Student: How does a binder grip a site where greasy side chains, charged groups and a stretch of β-strand lie side by side?

Tutor: It has to cover the nonpolar surface while replacing the hydrogen bonds that polar groups give up with water. Here the target is an acyl-CoA thioesterase from Sphingomonadales, and the binder is a nanobody. The structures and binding effects are reasonable, but all are computed rather than measured.

Student: The target sequence is: MGHVNNSVYLRWVQDAVVDYWQSVAPKEAVARHLWVAMKHEITYLKPSFLQDVVVADVVAEKVEGARAFFTTVVKRGEEVVSEIRSCWCCLDATSLRPVRLARDIAARFVGD

The starting nanobody, numbered sequentially like the target, is: QVQLQESGGGLVQPGGSLRLSCAASGDTFDINLMGWYRQAPGHQRELVAVKNRYGSAYYTESVKGRFTISRDNARKMVYLQMNSLKPEDTAVYYCNALPVRPGPGSIRLEFYWGQGTQVTVSS

Folding the sequences together gives this model.
């Protein structure tokens, strides 16, 4: 039976989210914060082979306190084959406790 | 656009070693994830190993301890050192790269594949 391995999708999404954070956040914020994925919900809309996937679009939906929410749409050409909803938690890099992002940094993350 | 070129495949006896190389060219953006997948006849393409640009690596269970993935981010190269090769490692090995395109509140991952290099493990 041909379907994409769940761990592959999650690896793509997790690495992309970390990379995005590092691209939009100030260096000081990157050094002080650690992101942990709390939940991924994957909806398989159509069967697909791994090599058929061309694009995945990841959208930062919102930041609420220490949590960030993402939607990922996985495509074969223009056809959506999977959707992933994710929740991440921001931790202080030293204490490892949840920490609220400063408003200006949160706005960069969601593209405000 | 990213182009991927694999090299280093071949015929080797069980217990032998090979080193695969893959060069990415084109796009000037940093490539987030590079890796190796393989496909044996009659099977689906499967993940072997991936490594992100920060150094974190993942290996499928059947190759742990035998295969090592490494990257040269500056040259956009990824390598797979394959030791203690077994007949079940016989497959076409494909390089994969995921450049990241950032946008306001969003990112696009684009998926690129090489043409593949044959690895055959046989007496």
């Amino acid at each position: 039976m041909g379907h994409v391995n769940n761990s592959v999708y999650l690896r793509w999404v997790q690495d992309a989210v970390v990379d995005y954070w590092q691209s939009v956040a100030p260096k000081e914020a990157v050094a002080r914060h650690l992101w942990v994925a709390m939940k991924h919900e994957i909806t398989y809309l159509k069967p697909s082979f791994l090599q058929d996937v061309v694009v995945a679009d990841v959208v930062a939906e919102k930041v609420e306190g220490a949590r960030a929410f993402f939607t990922t749409v996985v495509k074969r050409g223009e056809e959506v084959v999977s959707e992933i909803r994710s929740c991440w938690c921001c931790l202080d890099a030293t204490s490892l406790r949840p920490v609220r992002l400063a408003r200006d940094i949160a706005a960069r993350f969601v593209g405000d | 656009q990213v182009q991927l070129q694999e090299s280093g495949g071949g015929l080797v006896q069980p217990g032998g070693s090979l080193r695969l190389s893959c060069a990415a060219s084109g796009d000037t953006f940093d490539i987030n994830l590079m890796g190796w997948y393989r496909q044996a006849p009659g099977h689906q393409r499967e993940l072997v190993a991936v490594k992100n640009r920060y150094g974190s690596a993942y290996y499928t269970e059947s190759v742990k301890g035998r295969f090592t993935i490494s990257r040269d981010n500056a040259r956009k190269m990824v390598y797979l050192q394959m030791n203690s090769l077994k007949p079940e490692d016989t497959a076409v090995y494909y390089c994969n790269a995921l450049p990241v395109r950032p946008g306001p509140g969003s990112i696009r991952l684009e998926f690129y594949w090489g043409q593949g290099t044959q690895v055959t493990v046989s007496s």

The first round puts arginine in place of Pro104, in CDR3, which only grazes the target's Tyr20 and Gly111. What happens?

Tutor: It is predicted to be harmless, no more, so the starting design remains the running best. The arginine just brushes Gly111, suggesting that this position contributes little.

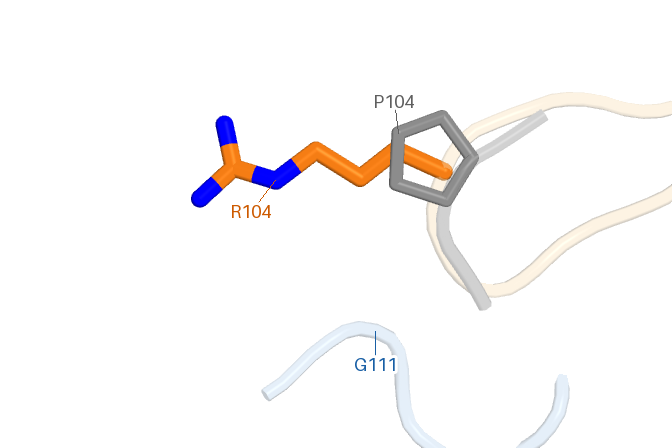
Arginine in place of Pro104 near Gly111, with the old side chain gray, the new one orange and target residues blue. Only one of the repeated predictions is pictured each time, with dashes for its possible hydrogen bonds; the text counts only contacts that most of the models share.

Student: Next come asparagine in place of Ser106 and tryptophan in place of Phe111. The serine rests on the target's Val59; the phenylalanine lies against Trp12 and Val53 through Ala56, pairing backbones with Val54.

Tutor: The pair scores far below the running best, with no reliable pose. Tryptophan may be too bulky, but either mutation could be responsible.

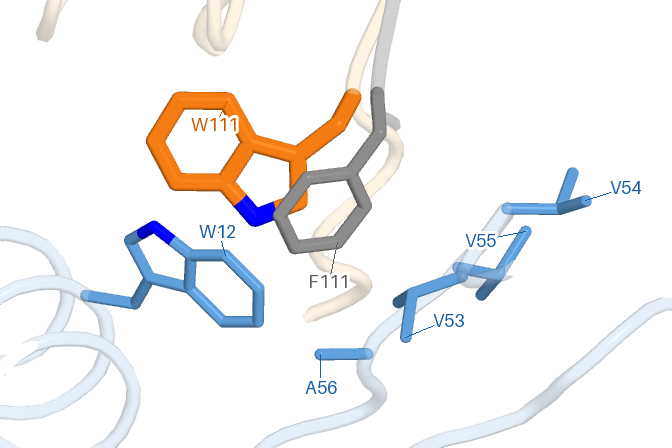
Tryptophan in place of Phe111, laid onto the earlier pose, with the target's Trp12 and Val53 through Ala56.

Student: What about arginine in place of Asp30, which has no lasting contact, and lysine in place of Arg53, which forms a salt bridge with the target's Asp19?

Tutor: Together they are predicted to boost binding, giving a new running best. Both form salt bridges with Asp19. Trading a negative charge for a positive one near that acid plausibly helps, though the two effects can't be separated.

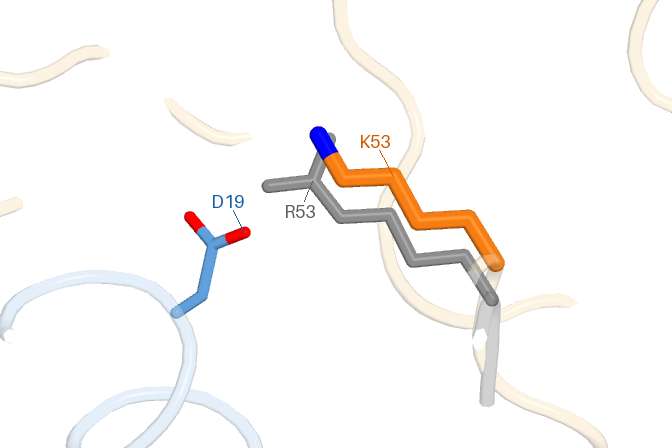
Lysine in place of Arg53, with the target's Asp19.

Student: And leucine in place of Asn32? That CDR1 residue hydrogen-bonds to the backbone of the target's Asp15 and touches Asp19.

Tutor: It scores above the running best and is carried forward. Leucine lies across Asp15, Ala16 and Asp19, and the binder's Leu33 now reaches the target's Trp12. Covering this helix face apparently outweighs the lost hydrogen bond and a couple of lost framework contacts.

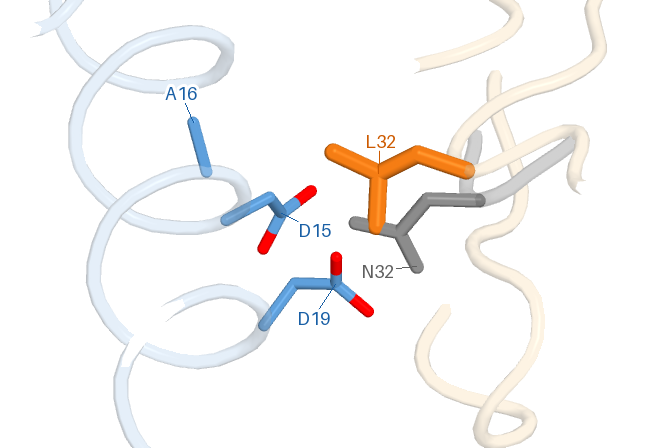
Leucine in place of Asn32, with the target's Asp15, Ala16 and Asp19.

Student: Arginine in place of Pro104 returns on this background, where the proline skims the target's Gly111.

Tutor: It scores level with the running best and isn't kept. Arginine sits more closely against Gly111, but has no salt bridge to make use of its charge.

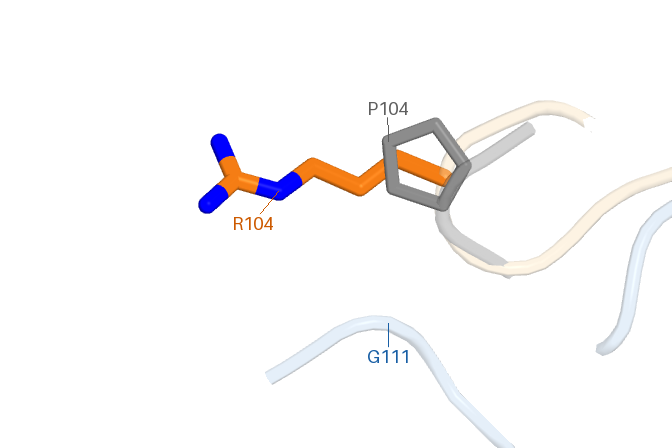
Arginine in place of Pro104, with the target's Gly111.

Student: Now lysine in place of Leu33, phenylalanine in place of Leu98 and valine in place of Leu109. All three leucines touch the target's Trp12; Leu33 also meets Asp15, and Leu109 meets Ala16 and Ala56.

Tutor: This is predicted to diminish binding sharply. Lysine gains a salt bridge with Asp15 but leaves Trp12, while phenylalanine stays on it. Valine keeps the backbone bond to Ala56 yet loses the leucine's packing. Uncovering the tryptophan is a likely cost.

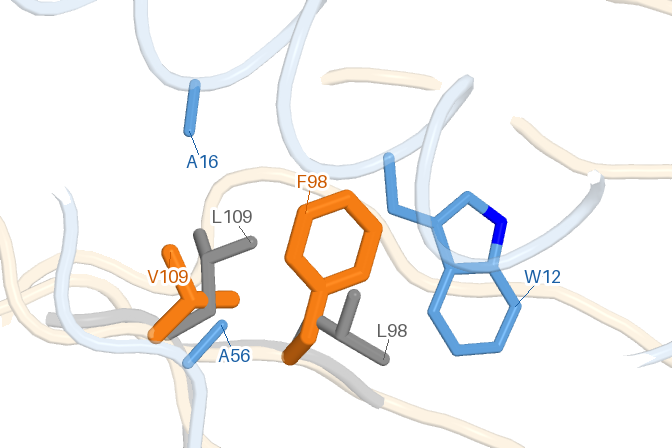
Valine in place of Leu109 and phenylalanine in place of Leu98, with the target's Trp12, Ala16 and Ala56.

Student: How do histidine in place of Leu32, glycine in place of Tyr54 and glutamine in place of Phe111 fare? Leu32 covers the helix, Tyr54 hydrogen-bonds to the target's Asp19 and touches Gln22, and Phe111 spans Trp12 and the strand.

Tutor: They score below the running best. Histidine hydrogen-bonds to Asp19 but leaves Ala16, and glycine makes no lasting contact. Glutamine bonds to the backbone of Leu50 and Val53 but covers less of the strand. The new bonds may not repay the lost packing.

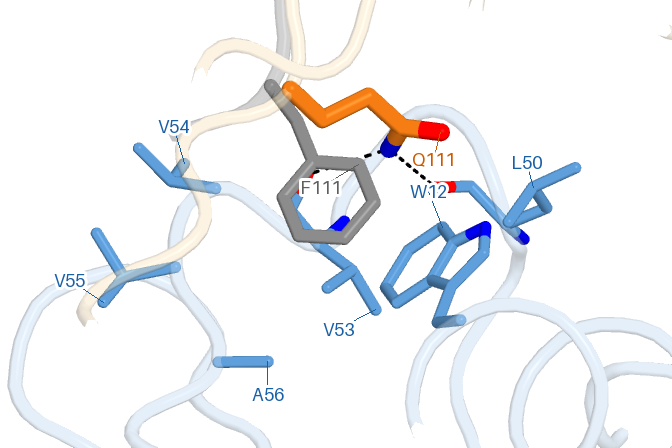
Glutamine in place of Phe111, with the target's Trp12, Leu50 and Val53 through Ala56.

Student: Another round has arginine in place of Leu33, asparagine in place of Pro104 and leucine in place of Gly105. Leu33 touches the target's Trp12 and Asp15, Pro104 grazes Gly111, and the glycine's backbone bonds to Tyr20 and Ala60.

Tutor: The set is predicted to be very harmful, and no dependable pose emerges. Crowding where the glycine sat, or a charge beside Trp12, might explain it.

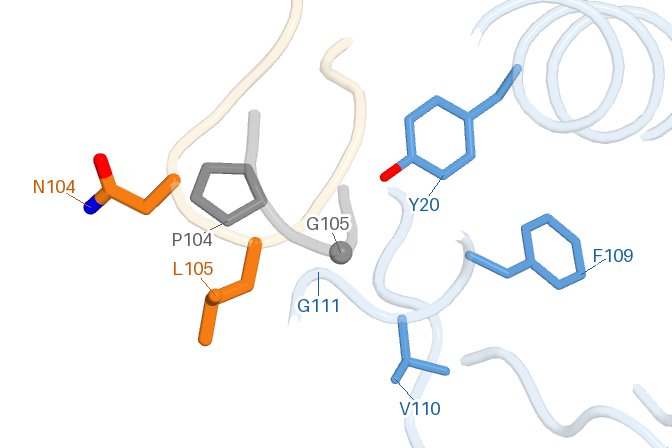
Leucine in place of Gly105 and asparagine in place of Pro104, with the target's Tyr20, Phe109, Val110 and Gly111.

Student: Then phenylalanine in place of Pro102, arginine in place of Pro104 and asparagine in place of Phe111? Pro102 has no regular partner, Pro104 skims the target's Gly111, and Phe111 still spans Trp12 and the strand.

Tutor: The combination is predicted to be helpful, and all three enter the running best. Phe102 covers the target's Asp19, Tyr20 and Ser23, and Arg104 rests on Gly111. Asn111 retains Trp12 and the backbone pairing with Val54, adding a bond to the Val53 backbone. Arginine alone made no difference earlier, so the other two are likelier contributors.

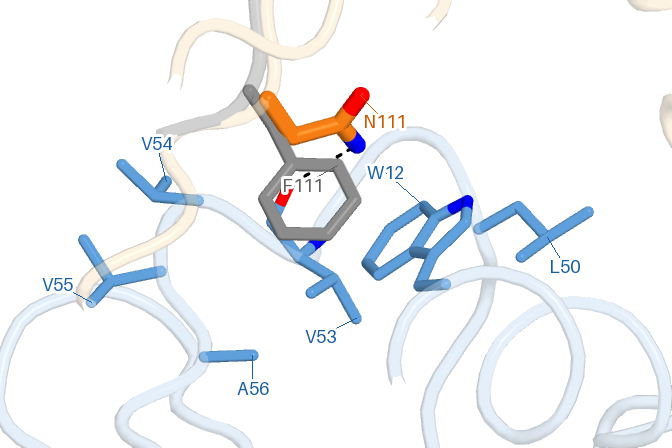
Asparagine in place of Phe111, with the target's Trp12, Leu50 and Val53 through Ala56.

Student: What of glutamine in place of Leu98, which touches the target's Trp12, and glutamate in place of Phe102, on Asp19, Tyr20 and Ser23?

Tutor: That pair is predicted to diminish binding. Glutamine still meets Trp12, while glutamate stays on Tyr20 and hydrogen-bonds to Ser23 but leaves Asp19. Repulsion from that acid, or poorer nonpolar cover at either position, could be the cause.

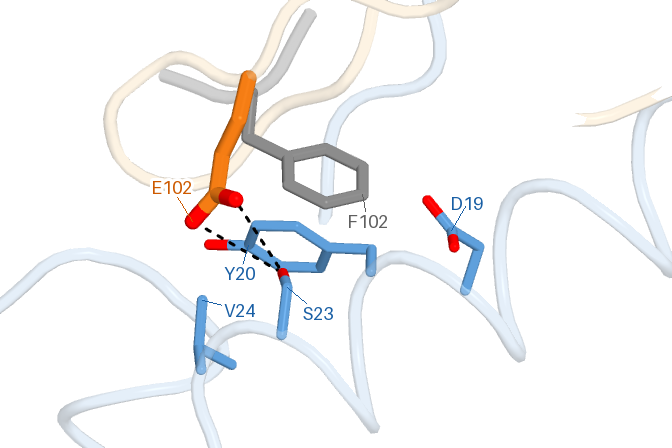
Glutamate in place of Phe102, with the target's Asp19, Tyr20, Ser23 and Val24.

Student: And arginine in place of Asn111, which touches the target's Trp12 and Val54 and bonds to the Val53 backbone?

Tutor: It scores below the running best. Arginine keeps the strand pairing but trades the Val53 bond for one to the Leu50 backbone, and the binder's Trp113 loses contact with Leu50. The long side chain seems to displace a useful neighbor.

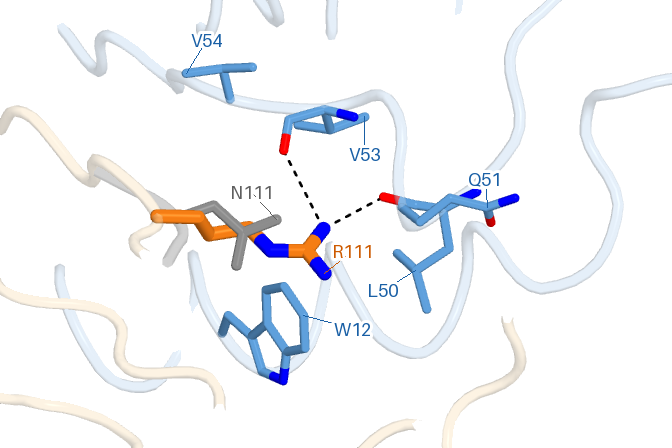
Arginine in place of Asn111, with the target's Trp12, Leu50, Gln51, Val53 and Val54.

Student: Consider valine in place of Gly105, whose backbone bonds to the target's Tyr20 and Ala60.

Tutor: The mutation is predicted to be harmful. Valine keeps the Ala60 bond and touches Val110, but the Tyr20 bond disappears. Glycine probably allows a backbone shape that a branched residue resists.

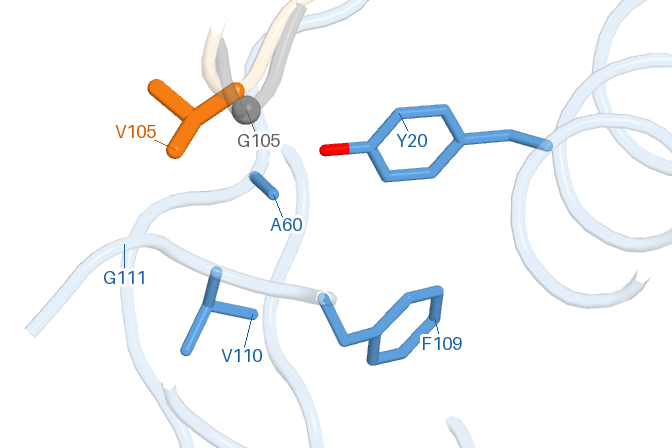
Valine in place of Gly105, with the target's Tyr20, Ala60, Phe109, Val110 and Gly111.

Student: Suppose valine in place of Gly105 comes with histidine in place of Leu32 and methionine in place of Phe102. Between them, the leucine and phenylalanine cover the target's Asp15, Ala16, Asp19, Tyr20 and Ser23.

Tutor: The trio scores far below the running best. Histidine bonds to the Asp15 backbone but leaves Ala16, methionine misses Ser23, and valine again loses the Tyr20 bond, although the binder's Arg104 picks one up. Thinner coverage of the helix may add to the valine's cost.

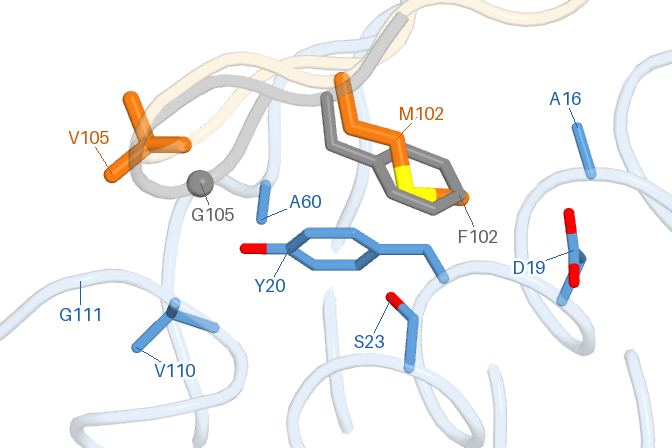
Valine in place of Gly105 and methionine in place of Phe102, with the target's Ala16, Asp19, Tyr20, Ser23, Ala60, Val110 and Gly111.

Student: Does aspartate in place of Asn52 matter? That CDR2 residue hardly reaches the target's Asp15.

Tutor: It is predicted to diminish binding. The aspartate makes no lasting contact, but charges act at a distance, so Asp15 probably repels it.

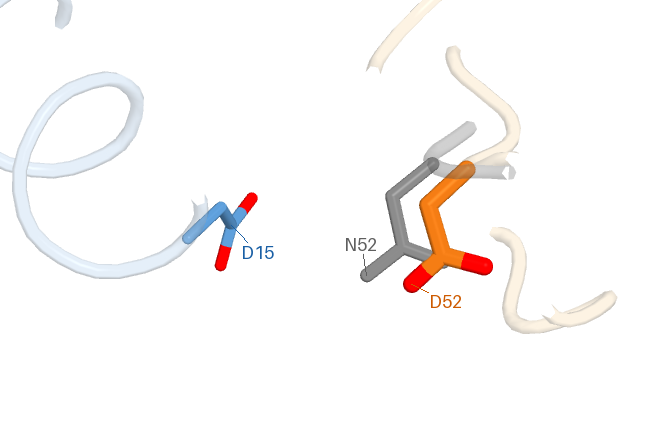
Aspartate in place of Asn52, with the target's Asp15.

Student: Next are proline in place of Leu32, asparagine in place of Ser106 and tyrosine in place of Leu109. Leu32 covers the helix, Ser106 now only brushes the target's Tyr20, Val58 and Val59, and Leu109 sits among Trp12, Ala16 and Ala56.

Tutor: These are predicted to be strongly harmful. Proline merely grazes Asp19, while asparagine rests on Val59. Tyrosine keeps the leucine's contacts and adds a bond to the Trp12 backbone. Lost helix coverage is the visible defect, though strain from tyrosine is also possible.

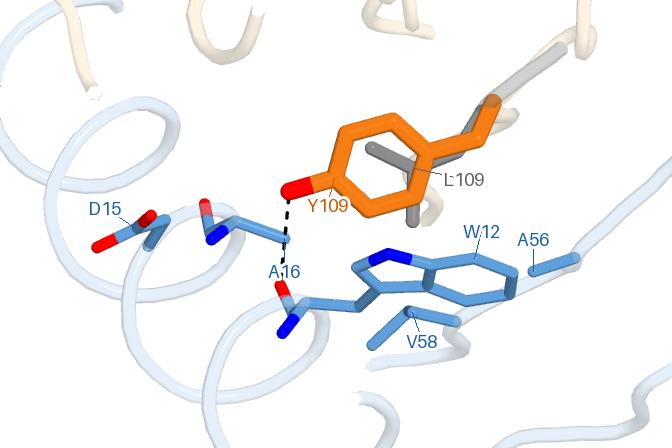
Tyrosine in place of Leu109, with the target's Trp12, Asp15, Ala16, Ala56 and Val58.

Student: What about phenylalanine in place of Tyr54, which hydrogen-bonds to the target's Asp19 and lies against it and Gln22?

Tutor: It is predicted to be harmless, and the running best stands. The ring keeps both packing contacts without the hydrogen bond, so the hydroxyl looks dispensable.

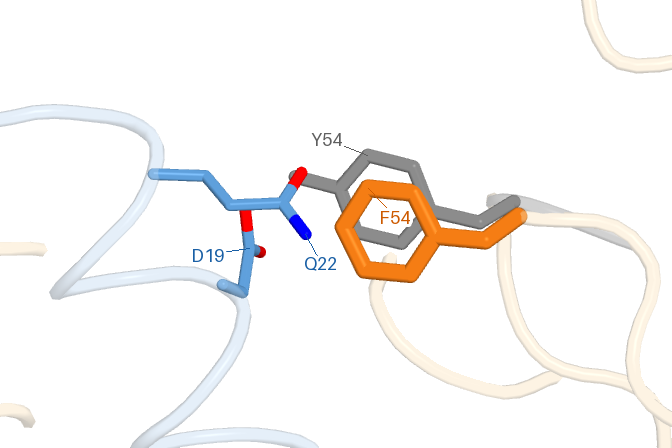
Phenylalanine in place of Tyr54, with the target's Asp19 and Gln22.

Student: And histidine in place of Ile107? The isoleucine nestles among the target's Ala16, Val17, Tyr20 and Val58, pairing backbones with Val58.

Tutor: That scores below the running best. Histidine keeps the pairing and bonds to the Ala16 backbone, but stops packing against both valines, and the binder's Lys53 loses its salt bridge. A flat, polar ring apparently fills this greasy pocket poorly.

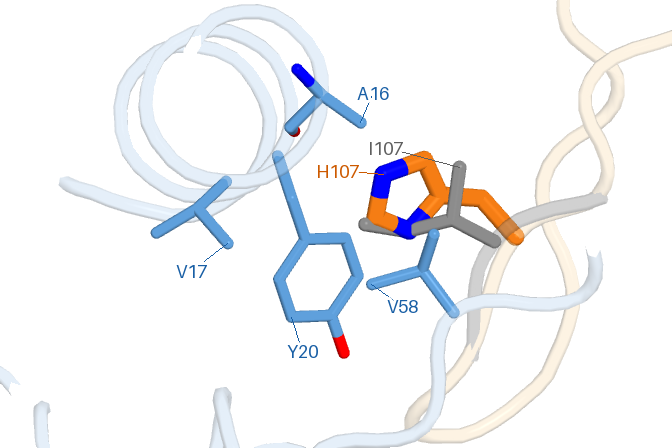
Histidine in place of Ile107, with the target's Ala16, Val17, Tyr20 and Val58.

Student: Take serine in place of Arg30 and aspartate in place of Tyr54. Both old residues engage the target's Asp19, by salt bridge and hydrogen bond respectively.

Tutor: They are predicted to diminish binding greatly. Serine still hydrogen-bonds to Asp19, but aspartate pairs with the target's Arg11 instead, and the binder's Leu32 shifts from Ala16 and Asp19 to Trp12. Losing a positive charge and adding a negative one probably unsettles the grip on this acidic helix face.

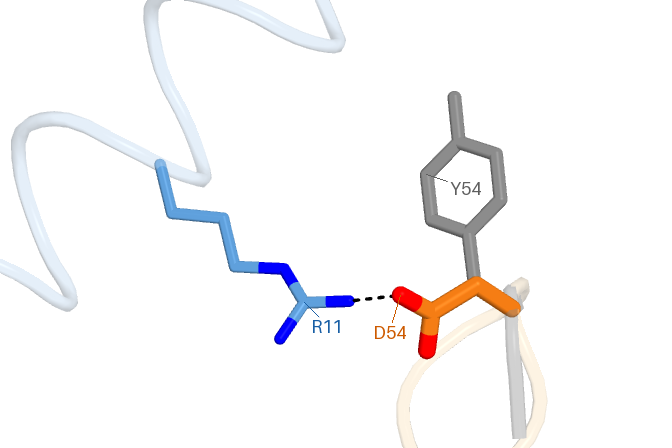
Aspartate in place of Tyr54, with the old binder laid onto the new pose and the target's Arg11.

Student: How about arginine in place of Lys53, histidine in place of Ser106 and arginine in place of Leu109? Lys53 pairs with the target's Asp19, Ser106 has only glancing contacts, and Leu109 packs against Trp12, Ala16 and Ala56.

Tutor: The result scores far below the running best, without a trustworthy pose. The starting design accommodates arginine at 53, so I suspect the charge in Leu109's nonpolar pocket, though histidine may contribute.

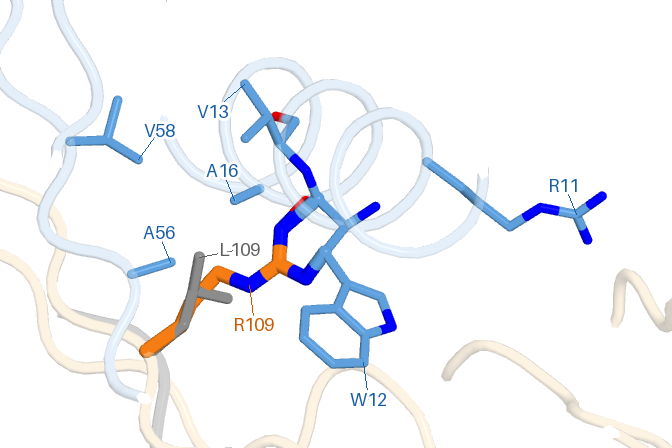
Arginine in place of Leu109, with the target's Arg11, Trp12, Val13, Ala16, Ala56 and Val58.

Student: Which design comes out best overall?

Tutor: The one from round nine, carrying Arg30, Leu32, Lys53, Phe102, Arg104 and Asn111. It scores far above the start, with a confidently predicted interface. Its sequence is: QVQLQESGGGLVQPGGSLRLSCAASGDTFRILLMGWYRQAPGHQRELVAVKNKYGSAYYTESVKGRFTISRDNARKMVYLQMNSLKPEDTAVYYCNALPVRFGRGSIRLENYWGQGTQVTVSS

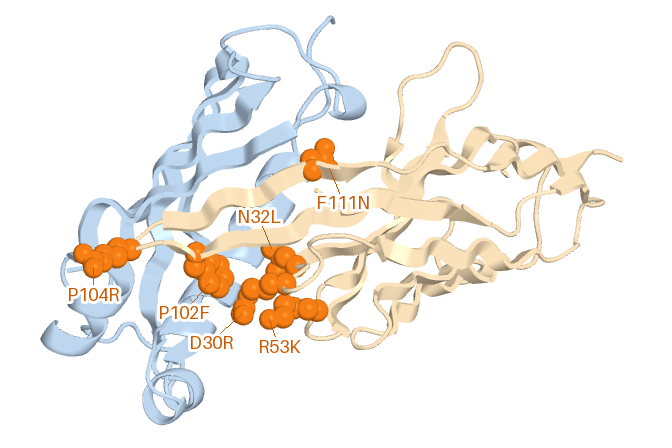
The whole final complex, with the target pale blue, the binder pale orange and side chains that differ from the start as orange spheres.

Student: So what does this target want from a binder?

Tutor: The predictions favor a CDR3 that pairs with the target's strand, through the backbones of binder positions 105, 107, 109 and 111. They favor glycine at 105, and aliphatic Ile107 and Leu109 filling the space between strand and helix. Position 111 accepts phenylalanine or asparagine, while Leu33 and Leu98 help cover the target's Trp12.

On the helix, they favor leucine at binder position 32, aromatic rings at 54 and 102, and positive charges at 30 and 53 around the target's Asp19, though several of these preferences rest on combined mutations. Position 104 is permissive.

They disfavor acids near the target's Asp15 and Asp19, a branched residue at binder position 105, arginine at 111, and trading snug nonpolar packing for an extra polar bond.